# Reshaping a minibinder against a Leptospira VapC toxin

The surface this binder covers is a patch of helices and loops, where aromatic and aliphatic side chains lie beside exposed backbone. It belongs to a Leptospira VapC family toxin from a type II toxin-antitoxin system, and the 94-residue minibinder meets it mainly with its first helix. Every structure and binding outcome here is a computed prediction, not a measurement.

Target: MILIDTHIWIWWVSGSEQLKLSEKRELDKLLEPPCIVAVSLWELSLLFQLERISFKIPIFEWLELATNPSLVRILDCTPEIAKELIKLPKAMHRDPADRLILATAKANDLVLMTRDKNLDRLCKMNSLRIQNL

Starting binder: SKNEKAKEQLKRRLIFIVIKQKIQPPDDPKEAEKEMEEELKEAMKKIKKKFGISREEVEKMAQEVMEEVFSKKPEIKEEAEEALEKVKKKEKKQ

Co-folded model of the target and the binder:
Amino acid sequence: MILIDTHIWIWWVSGSEQLKLSEKRELDKLLEPPCIVAVSLWELSLLFQLERISFKIPIFEWLELATNPSLVRILDCTPEIAKELIKLPKAMHRDPADRLILATAKANDLVLMTRDKNLDRLCKMNSLRIQNL
Amino acid sequence: SKNEKAKEQLKRRLIFIVIKQKIQPPDDPKEAEKEMEEELKEAMKKIKKKFGISREEVEKMAQEVMEEVFSKKPEIKEEAEEALEKVKKKEKKQ
């Protein structure tokens, strides 16, 4: 099962040309929804409030459609995810969203699809699986 | 059962297609109709192969799913049923 980061989720649902064709094909062929972390909803709201993203439809309508259980499975923070957060290296301060995404992938044994170089590097340092397309 | 799982995945796929078109509406309604037909055909083909069910079974499931999804939206229901009939006709000719 695939965990996608916030930007991959937004690009995929919105049909953005920023999504690579290989990523689009992989996600579109899934018969079961890919996962997002609940923190991606917070990130989406922040990006919209900062005017770093816009949509063809009103944002509340977009949110309702983009989080439909037929499109994505939303994963909440659990005690198991918190344990994985504690195990992450202390050596760096990281964006809390990035830490949650990484810990969620680890706790649920998910393959992470991301274009974020920081998440890619953290996955390699922690022996997590990344889908690089 | 495998039939229940197949029906759930077909329903998910139909809802997926509808949602994607609402978020990013095609500029041309004719393109939207063609996209629906193509997506439905591909979903039925994949589900038939994955679950090893007959053409008749997947066509019956598609009709049932359309009724469940669109029962309160008659104008969308008619368009979806027309797309399914076009898929059935193309498969029968092959």

Each variant is built on, and compared with, the baseline, meaning the best design so far. Swaps always refer to the binder.

## Ile23→Met/Gln24→Glu

Ile23→Met/Gln24→Glu matches the baseline in predicted binding. The pose shifts, and position 23 moves from the target's Val13 and Leu65 to its Phe55 and Ile57. Glu24, in the loop after the first helix, loses the glutamine's contact with target Lys56. Gains and losses may cancel, and neither swap is kept.

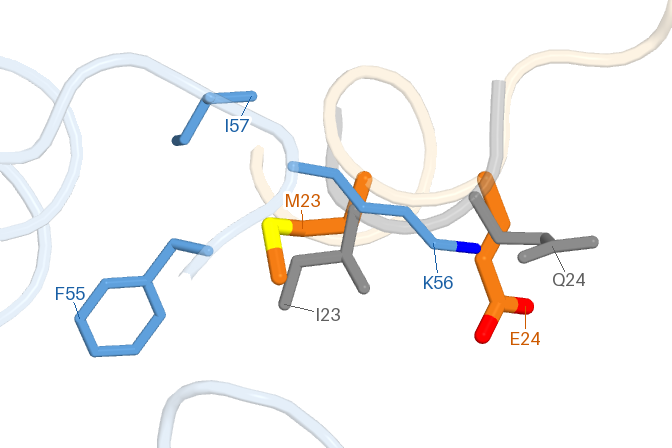
Ile23→Met/Gln24→Glu beside target Phe55, Lys56 and Ile57, with old side chains gray, new ones orange and target residues blue. These views use one predicted model apiece and draw its polar contacts as dashes; a bond that most other predictions lack is treated as absent in the text.

## Arg12→Ser/Ile19→Trp/Ile47→Arg

The predicted consequence of Arg12→Ser/Ile19→Trp/Ile47→Arg is greatly weakened binding, with no reliable pose. In the baseline, Arg12 hydrogen-bonds to the backbone of target Leu30 and Ser70, Ile19 rests on target Leu65, Asn68 and Leu71, and Ile47, in the second helix, only grazes target Leu31. Serine probably lacks the reach, and tryptophan may be too bulky.

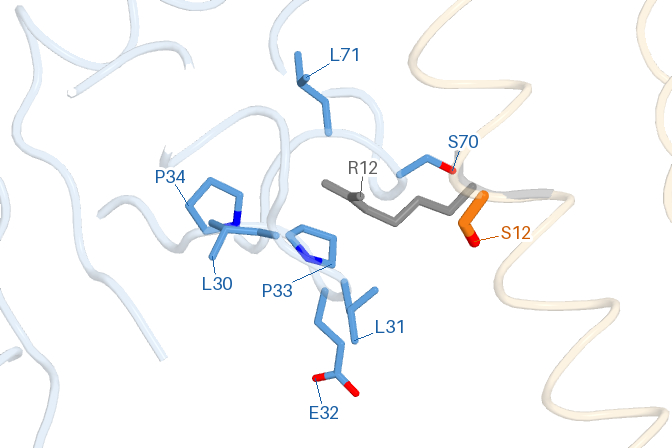
Arg12→Ser near target Leu30 to Pro34, Ser70 and Leu71.

## Gln9→Asn/Lys50→Arg

With Gln9→Asn/Lys50→Arg, the modelled interaction is essentially unaffected. Both original residues lean on target Leu31. Asn9 instead hydrogen-bonds to the target's Leu30 backbone, while Arg50 keeps its contact and adds a bond to the Lys29 backbone. Binder Arg12 loses some packing, perhaps offsetting this, and the baseline stays.

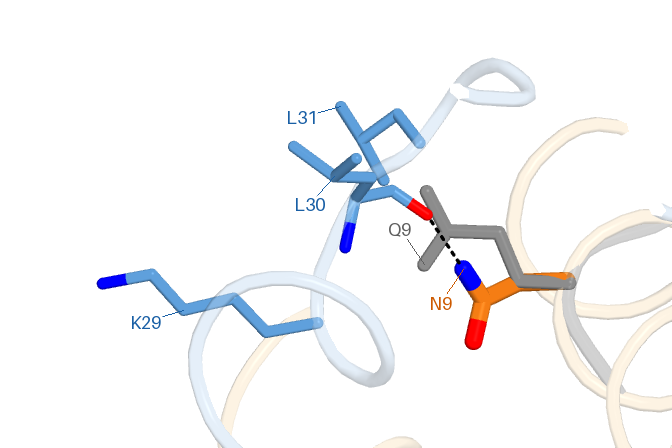
Gln9→Asn beside target Lys29, Leu30 and Leu31.

## Ile15→Pro/Ile23→Glu

If we introduce Ile15→Pro/Ile23→Glu, we expect far looser binding. No dependable pose emerges, but both swaps are chemically suspect. Proline would disrupt the helix where Ile15 touches target Ser70, and glutamate brings charge where Ile23 meets the nonpolar target Val13 and Leu65.

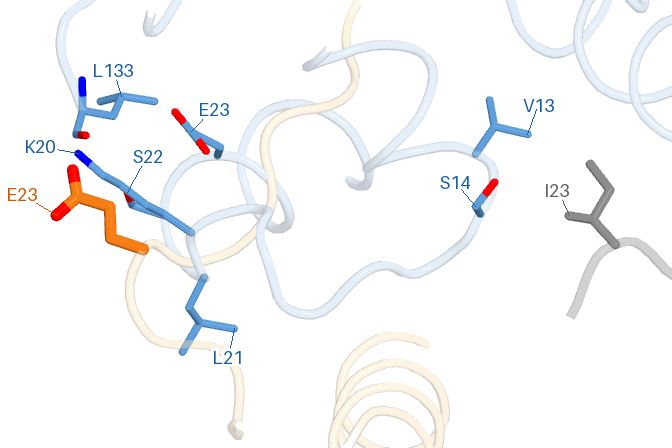
Ile23→Glu laid onto the baseline pose, with target residues including Val13 and Ser14.

## Arg12→Val/Lys22→Arg/Gln24→Leu

When Arg12→Val/Lys22→Arg/Gln24→Leu is introduced, the predicted complex is weaker and its pose uncertain. Valine cannot make the side-chain hydrogen bonds of Arg12. The other swaps alter residues lying against target Leu65 and Lys56, so they may share the cost.

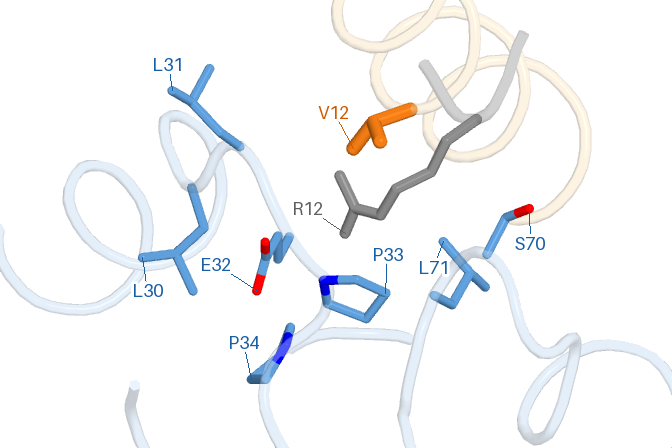
Arg12→Val near target Leu30 to Pro34, Ser70 and Leu71.

## Arg12→Ile/Lys50→Met

Versus the baseline, Arg12→Ile/Lys50→Met is predicted to be the weaker binder, again without a trustworthy pose. Methionine could plausibly replace the packing of Lys50 on target Leu31, which leaves position 12 as the likelier cause. Serine, valine and isoleucine all lack arginine's long reach to the target backbone, though none is tested alone.

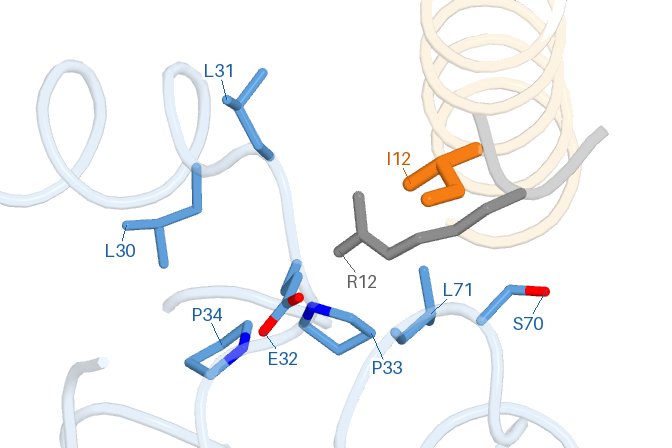
Arg12→Ile near target Leu30 to Pro34, Ser70 and Leu71.

## Gln9→Asn/Lys22→Asp/Ile23→Val

Gln9→Asn/Lys22→Asp/Ile23→Val underperforms the baseline in predicted binding. In a shifted pose, Asp22 leaves target Leu65 and hydrogen-bonds to the backbone of Lys56 and Ile57. Val23 touches only target Ser14, and Asn9 just brushes Leu30. The new bonds apparently do not repay the lost hydrophobic packing.

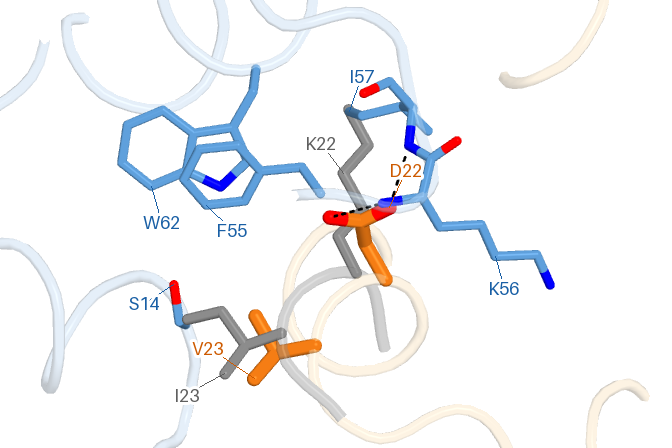
Ile23→Val/Lys22→Asp with target Ser14, Phe55, Lys56, Ile57 and Trp62.

## Phe16→Leu/Ile23→Met

Phe16→Leu/Ile23→Met results in strengthened predicted binding and becomes the baseline. Leu16 keeps the phenylalanine's contacts with target Trp12 and Leu71 but exchanges Asp28 for Val13, a more uniformly nonpolar setting. Met23 again reaches target Phe55 and Ile57. As the pose shifts, binder Glu8 and Lys11 engage target Ser70, and Gln9 bonds to the target's Leu30 backbone.

Those same gains accompany Met23 in the first variant, which only ties. The difference may therefore lie in Leu16, in keeping Gln24, or in both.

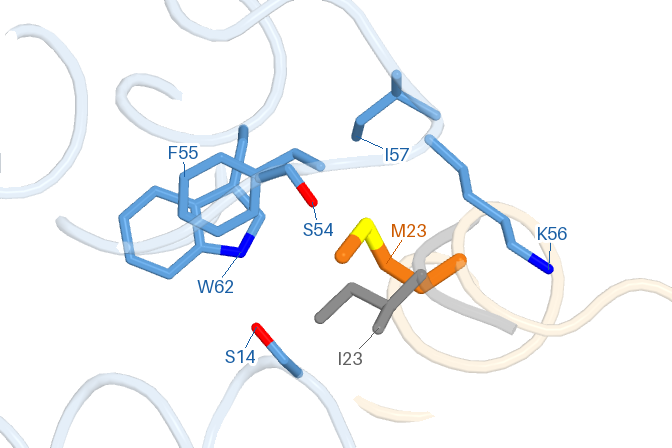
Ile23→Met with target Ser14, Ser54 to Ile57, and Trp62.

## Lys11→Leu/Lys73→Arg

With Lys11→Leu/Lys73→Arg, the computed interaction suffers. Leu11 still lies on target Ser70, and Arg73, in a loop that had no stable contact, gains a salt bridge to target Glu64 and packing on Leu65. However, binder Glu8 loses its hydrogen bond to target Ser70, and Gln24 loses one to the Gly15 backbone. These losses may outweigh the salt bridge.

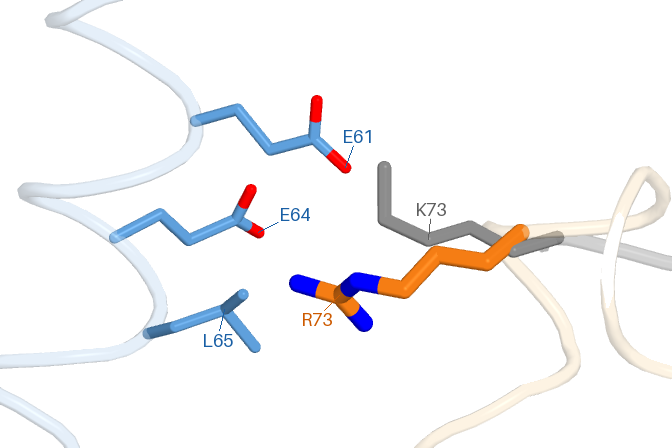
Lys73→Arg beside target Glu61, Glu64 and Leu65.

## Glu8→Arg/Ile15→Asn

Introduce Glu8→Arg/Ile15→Asn, and we expect much looser binding. Arg8 finds nothing to replace the bond to target Ser70. Asn15 gives up the isoleucine's packing on target Asn68 and Leu71 and scarcely reaches Ser70. The helix slides, and its new backbone bonds around target Leu27 to Lys29 seem poor compensation.

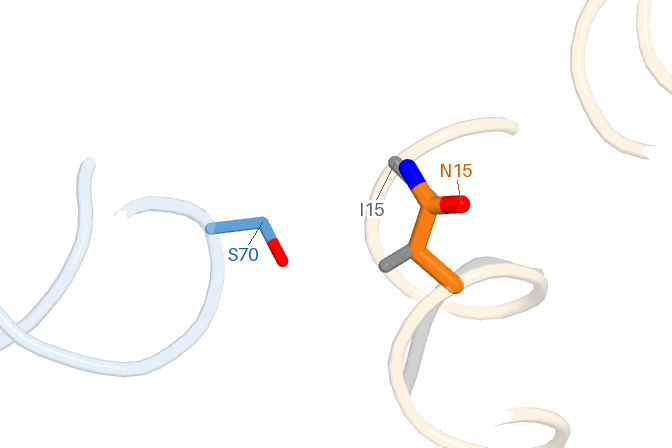
Ile15→Asn beside target Ser70.

## Lys11→Leu/Leu16→Ala

With Lys11→Leu/Leu16→Ala in place, the modelled complex is far weaker. Ala16 loses target Trp12 and Val13 and only skims Leu71, while Leu11 comes off Ser70 as the pose shifts. Since Leu11 appears earlier with a milder penalty, hollowing out position 16 probably adds much of the damage. Both Leu11 variants lose the Glu8 hydrogen bond.

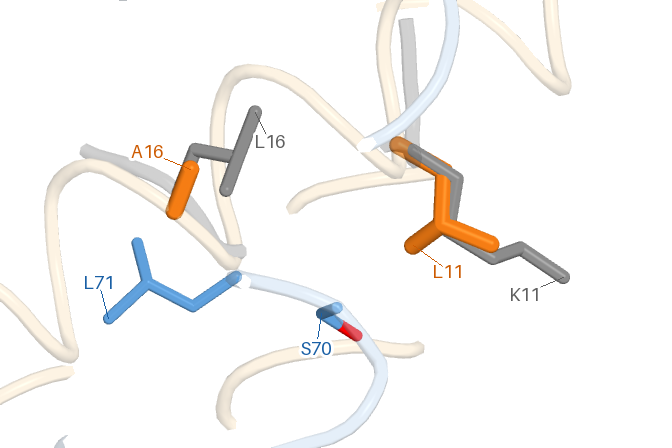
Leu16→Ala/Lys11→Leu with target Ser70 and Leu71.

## Lys5→Leu/Ile15→Leu

Against the baseline, Lys5→Leu/Ile15→Leu is predicted to be the stronger binder, and both swaps carry forward. Position 5 makes no lasting target contact before or after, and Leu15 meets target Asn68 and Leu71 just as isoleucine does. Binder Lys20 and Met23 pick up target Gly15 and Ser14, respectively. Leucine may fit better or stabilize the helix, but the contacts do not settle it.

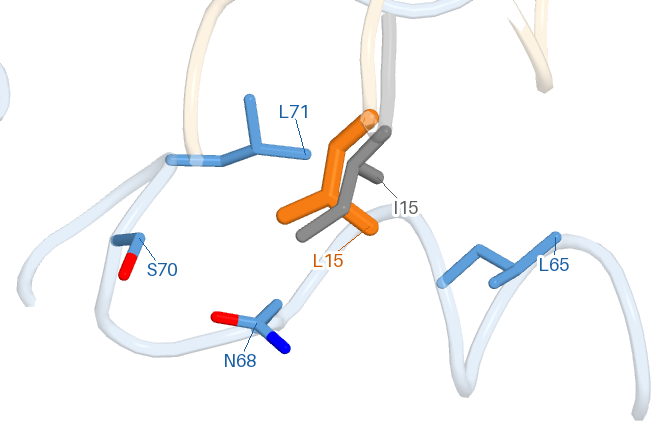
Ile15→Leu with target Leu65, Asn68, Ser70 and Leu71.

## Lys20→Ser/Gln24→Asn/Ser54→Thr

Lys20→Ser/Gln24→Asn/Ser54→Thr outperforms the baseline in predicted binding and replaces it. Ser20 trades the lysine's packing on target Gly15 for glancing contact with Val13 to Gly15. Asn24 keeps the glutamine's hydrogen bonds to the target's Ser14 and Gly15 backbone, and binder position 54 stays out of the interface. Shorter side chains might sit more easily here, but the contacts do not explain the gain.

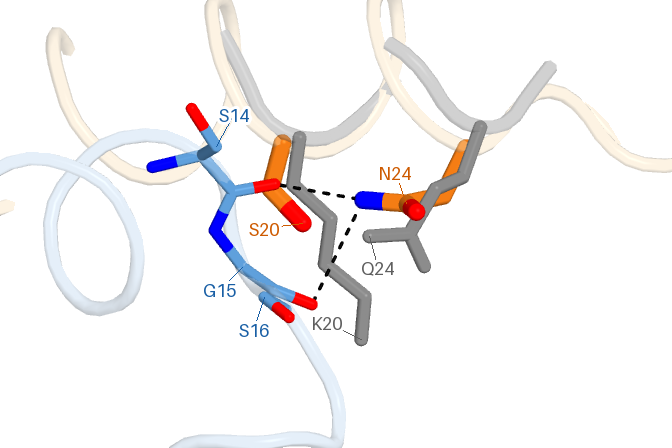
Gln24→Asn/Lys20→Ser beside target Ser14, Gly15 and Ser16.

## Ile19→Leu/Lys22→Ala

The expected consequence of Ile19→Leu/Lys22→Ala is weakened binding. Leu19 adds target Trp62 and Ala66 to the isoleucine's partners, Val13 and Leu65, but binder Met23 loses Trp62. Ala22 still touches target Ile57 and gains a backbone-to-backbone bond with Lys56. The cost may come from shortening the lysine or from disturbing Met23.

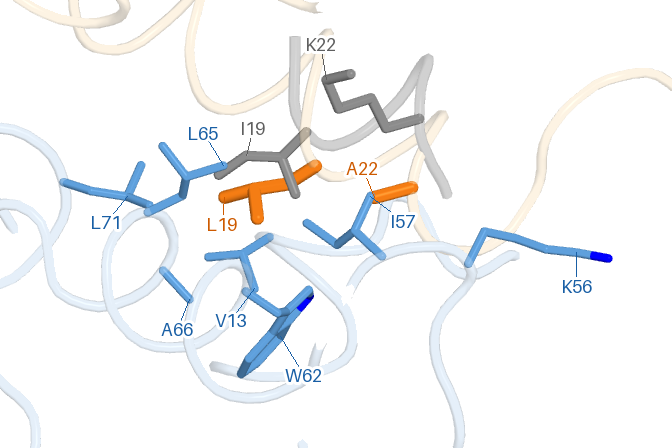
Ile19→Leu/Lys22→Ala with target Val13, Lys56, Ile57, Trp62, Leu65 and Ala66.

## Gln9→Asn/Lys73→Tyr

For Gln9→Asn/Lys73→Tyr, the predicted interaction is about unchanged, so the baseline stands. Asn9 keeps the bond to the target's Leu31 backbone but drops the one to Leu30. By now Lys73 forms a salt bridge with target Glu64 and lies on Leu65. Tyrosine substitutes a hydrogen bond and packs across Glu61, Glu64 and Leu65, apparently an even trade.

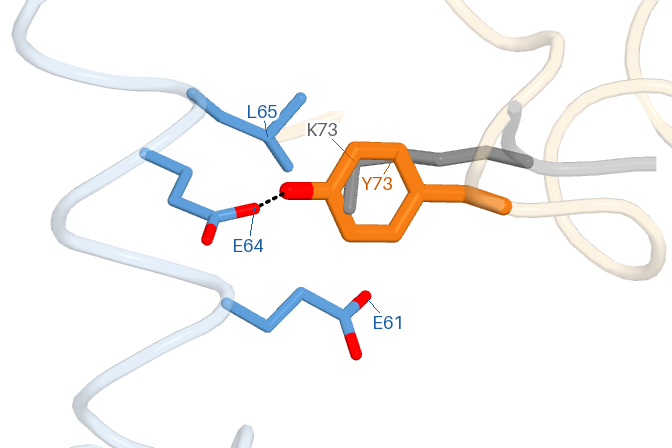
Lys73→Tyr beside target Glu61, Glu64 and Leu65.

## Gln9→Asn/Ile19→Leu

If we introduce Gln9→Asn/Ile19→Leu, we expect binding to hold about steady, and neither swap is kept. Asn9 again retains only the bond to target Leu31, and Leu19 again spreads onto target Trp62 and Ala66. Leucine thus seems tolerated at 19, which points toward Ala22 in the earlier loss without proving it.

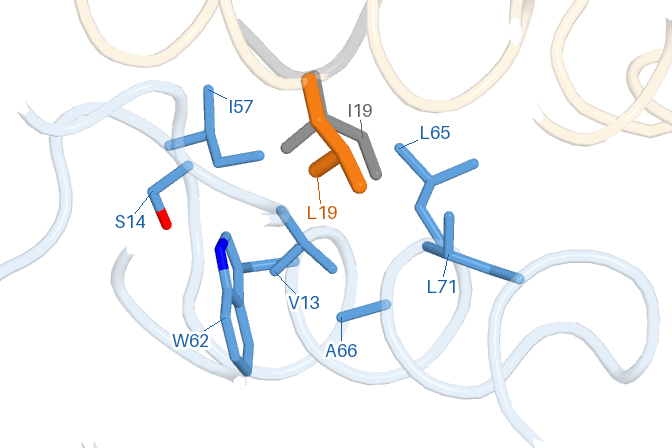
Ile19→Leu with target Val13, Trp62, Leu65 and Ala66.

## The resulting design

The best design carries Lys5→Leu/Ile15→Leu/Phe16→Leu/Lys20→Ser/Ile23→Met/Gln24→Asn/Ser54→Thr. It is predicted to bind far better than the start, with a confidently modelled interface.

Final binder: SKNELAKEQLKRRLLLIVISQKMNPPDDPKEAEKEMEEELKEAMKKIKKKFGITREEVEKMAQEVMEEVFSKKPEIKEEAEEALEKVKKKEKKQ

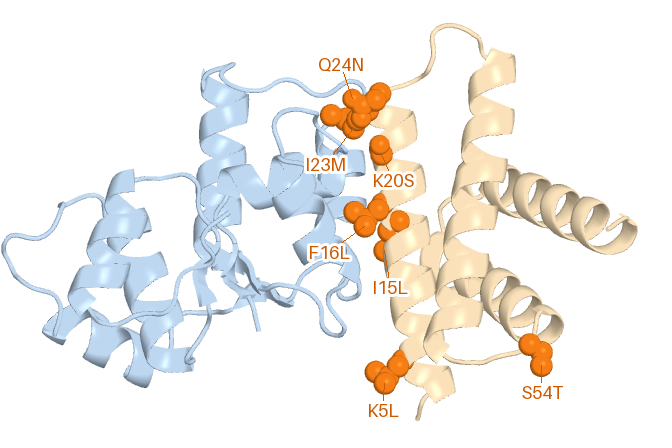
The whole final complex, with the target pale blue, the binder pale orange and side chains that differ from the start as orange spheres.

## What this target wants

The predictions favor an aliphatic stripe along the binder's first helix. Leucines at 15 and 16 cover target Trp12, Val13, Asn68 and Leu71, isoleucine or leucine at 19 meets Val13 and Leu65, and methionine at 23 reaches Phe55 and Trp62.

They also favor polar anchors at both ends of that stripe. Binder Arg12 bonds to the backbone of target Leu30, Leu31 and Ser70, supported by Gln9, with Glu8 and Lys11 at Ser70. At the other end, a side-chain amide at 24 holds the target's Ser14 and Gly15 backbone, with a small serine at 20 and lysine at 22 nearby. Positions 9 and 73 look more forgiving, accepting asparagine and tyrosine, respectively.

Although swaps always come in combination, the predictions argue against replacing Arg12 or Lys11, reversing the charge at 8, shrinking 16, 22 or 23, or putting proline, polar or charged residues into the stripe. Extra contacts at the edge are not expected to help much unless this core stays intact.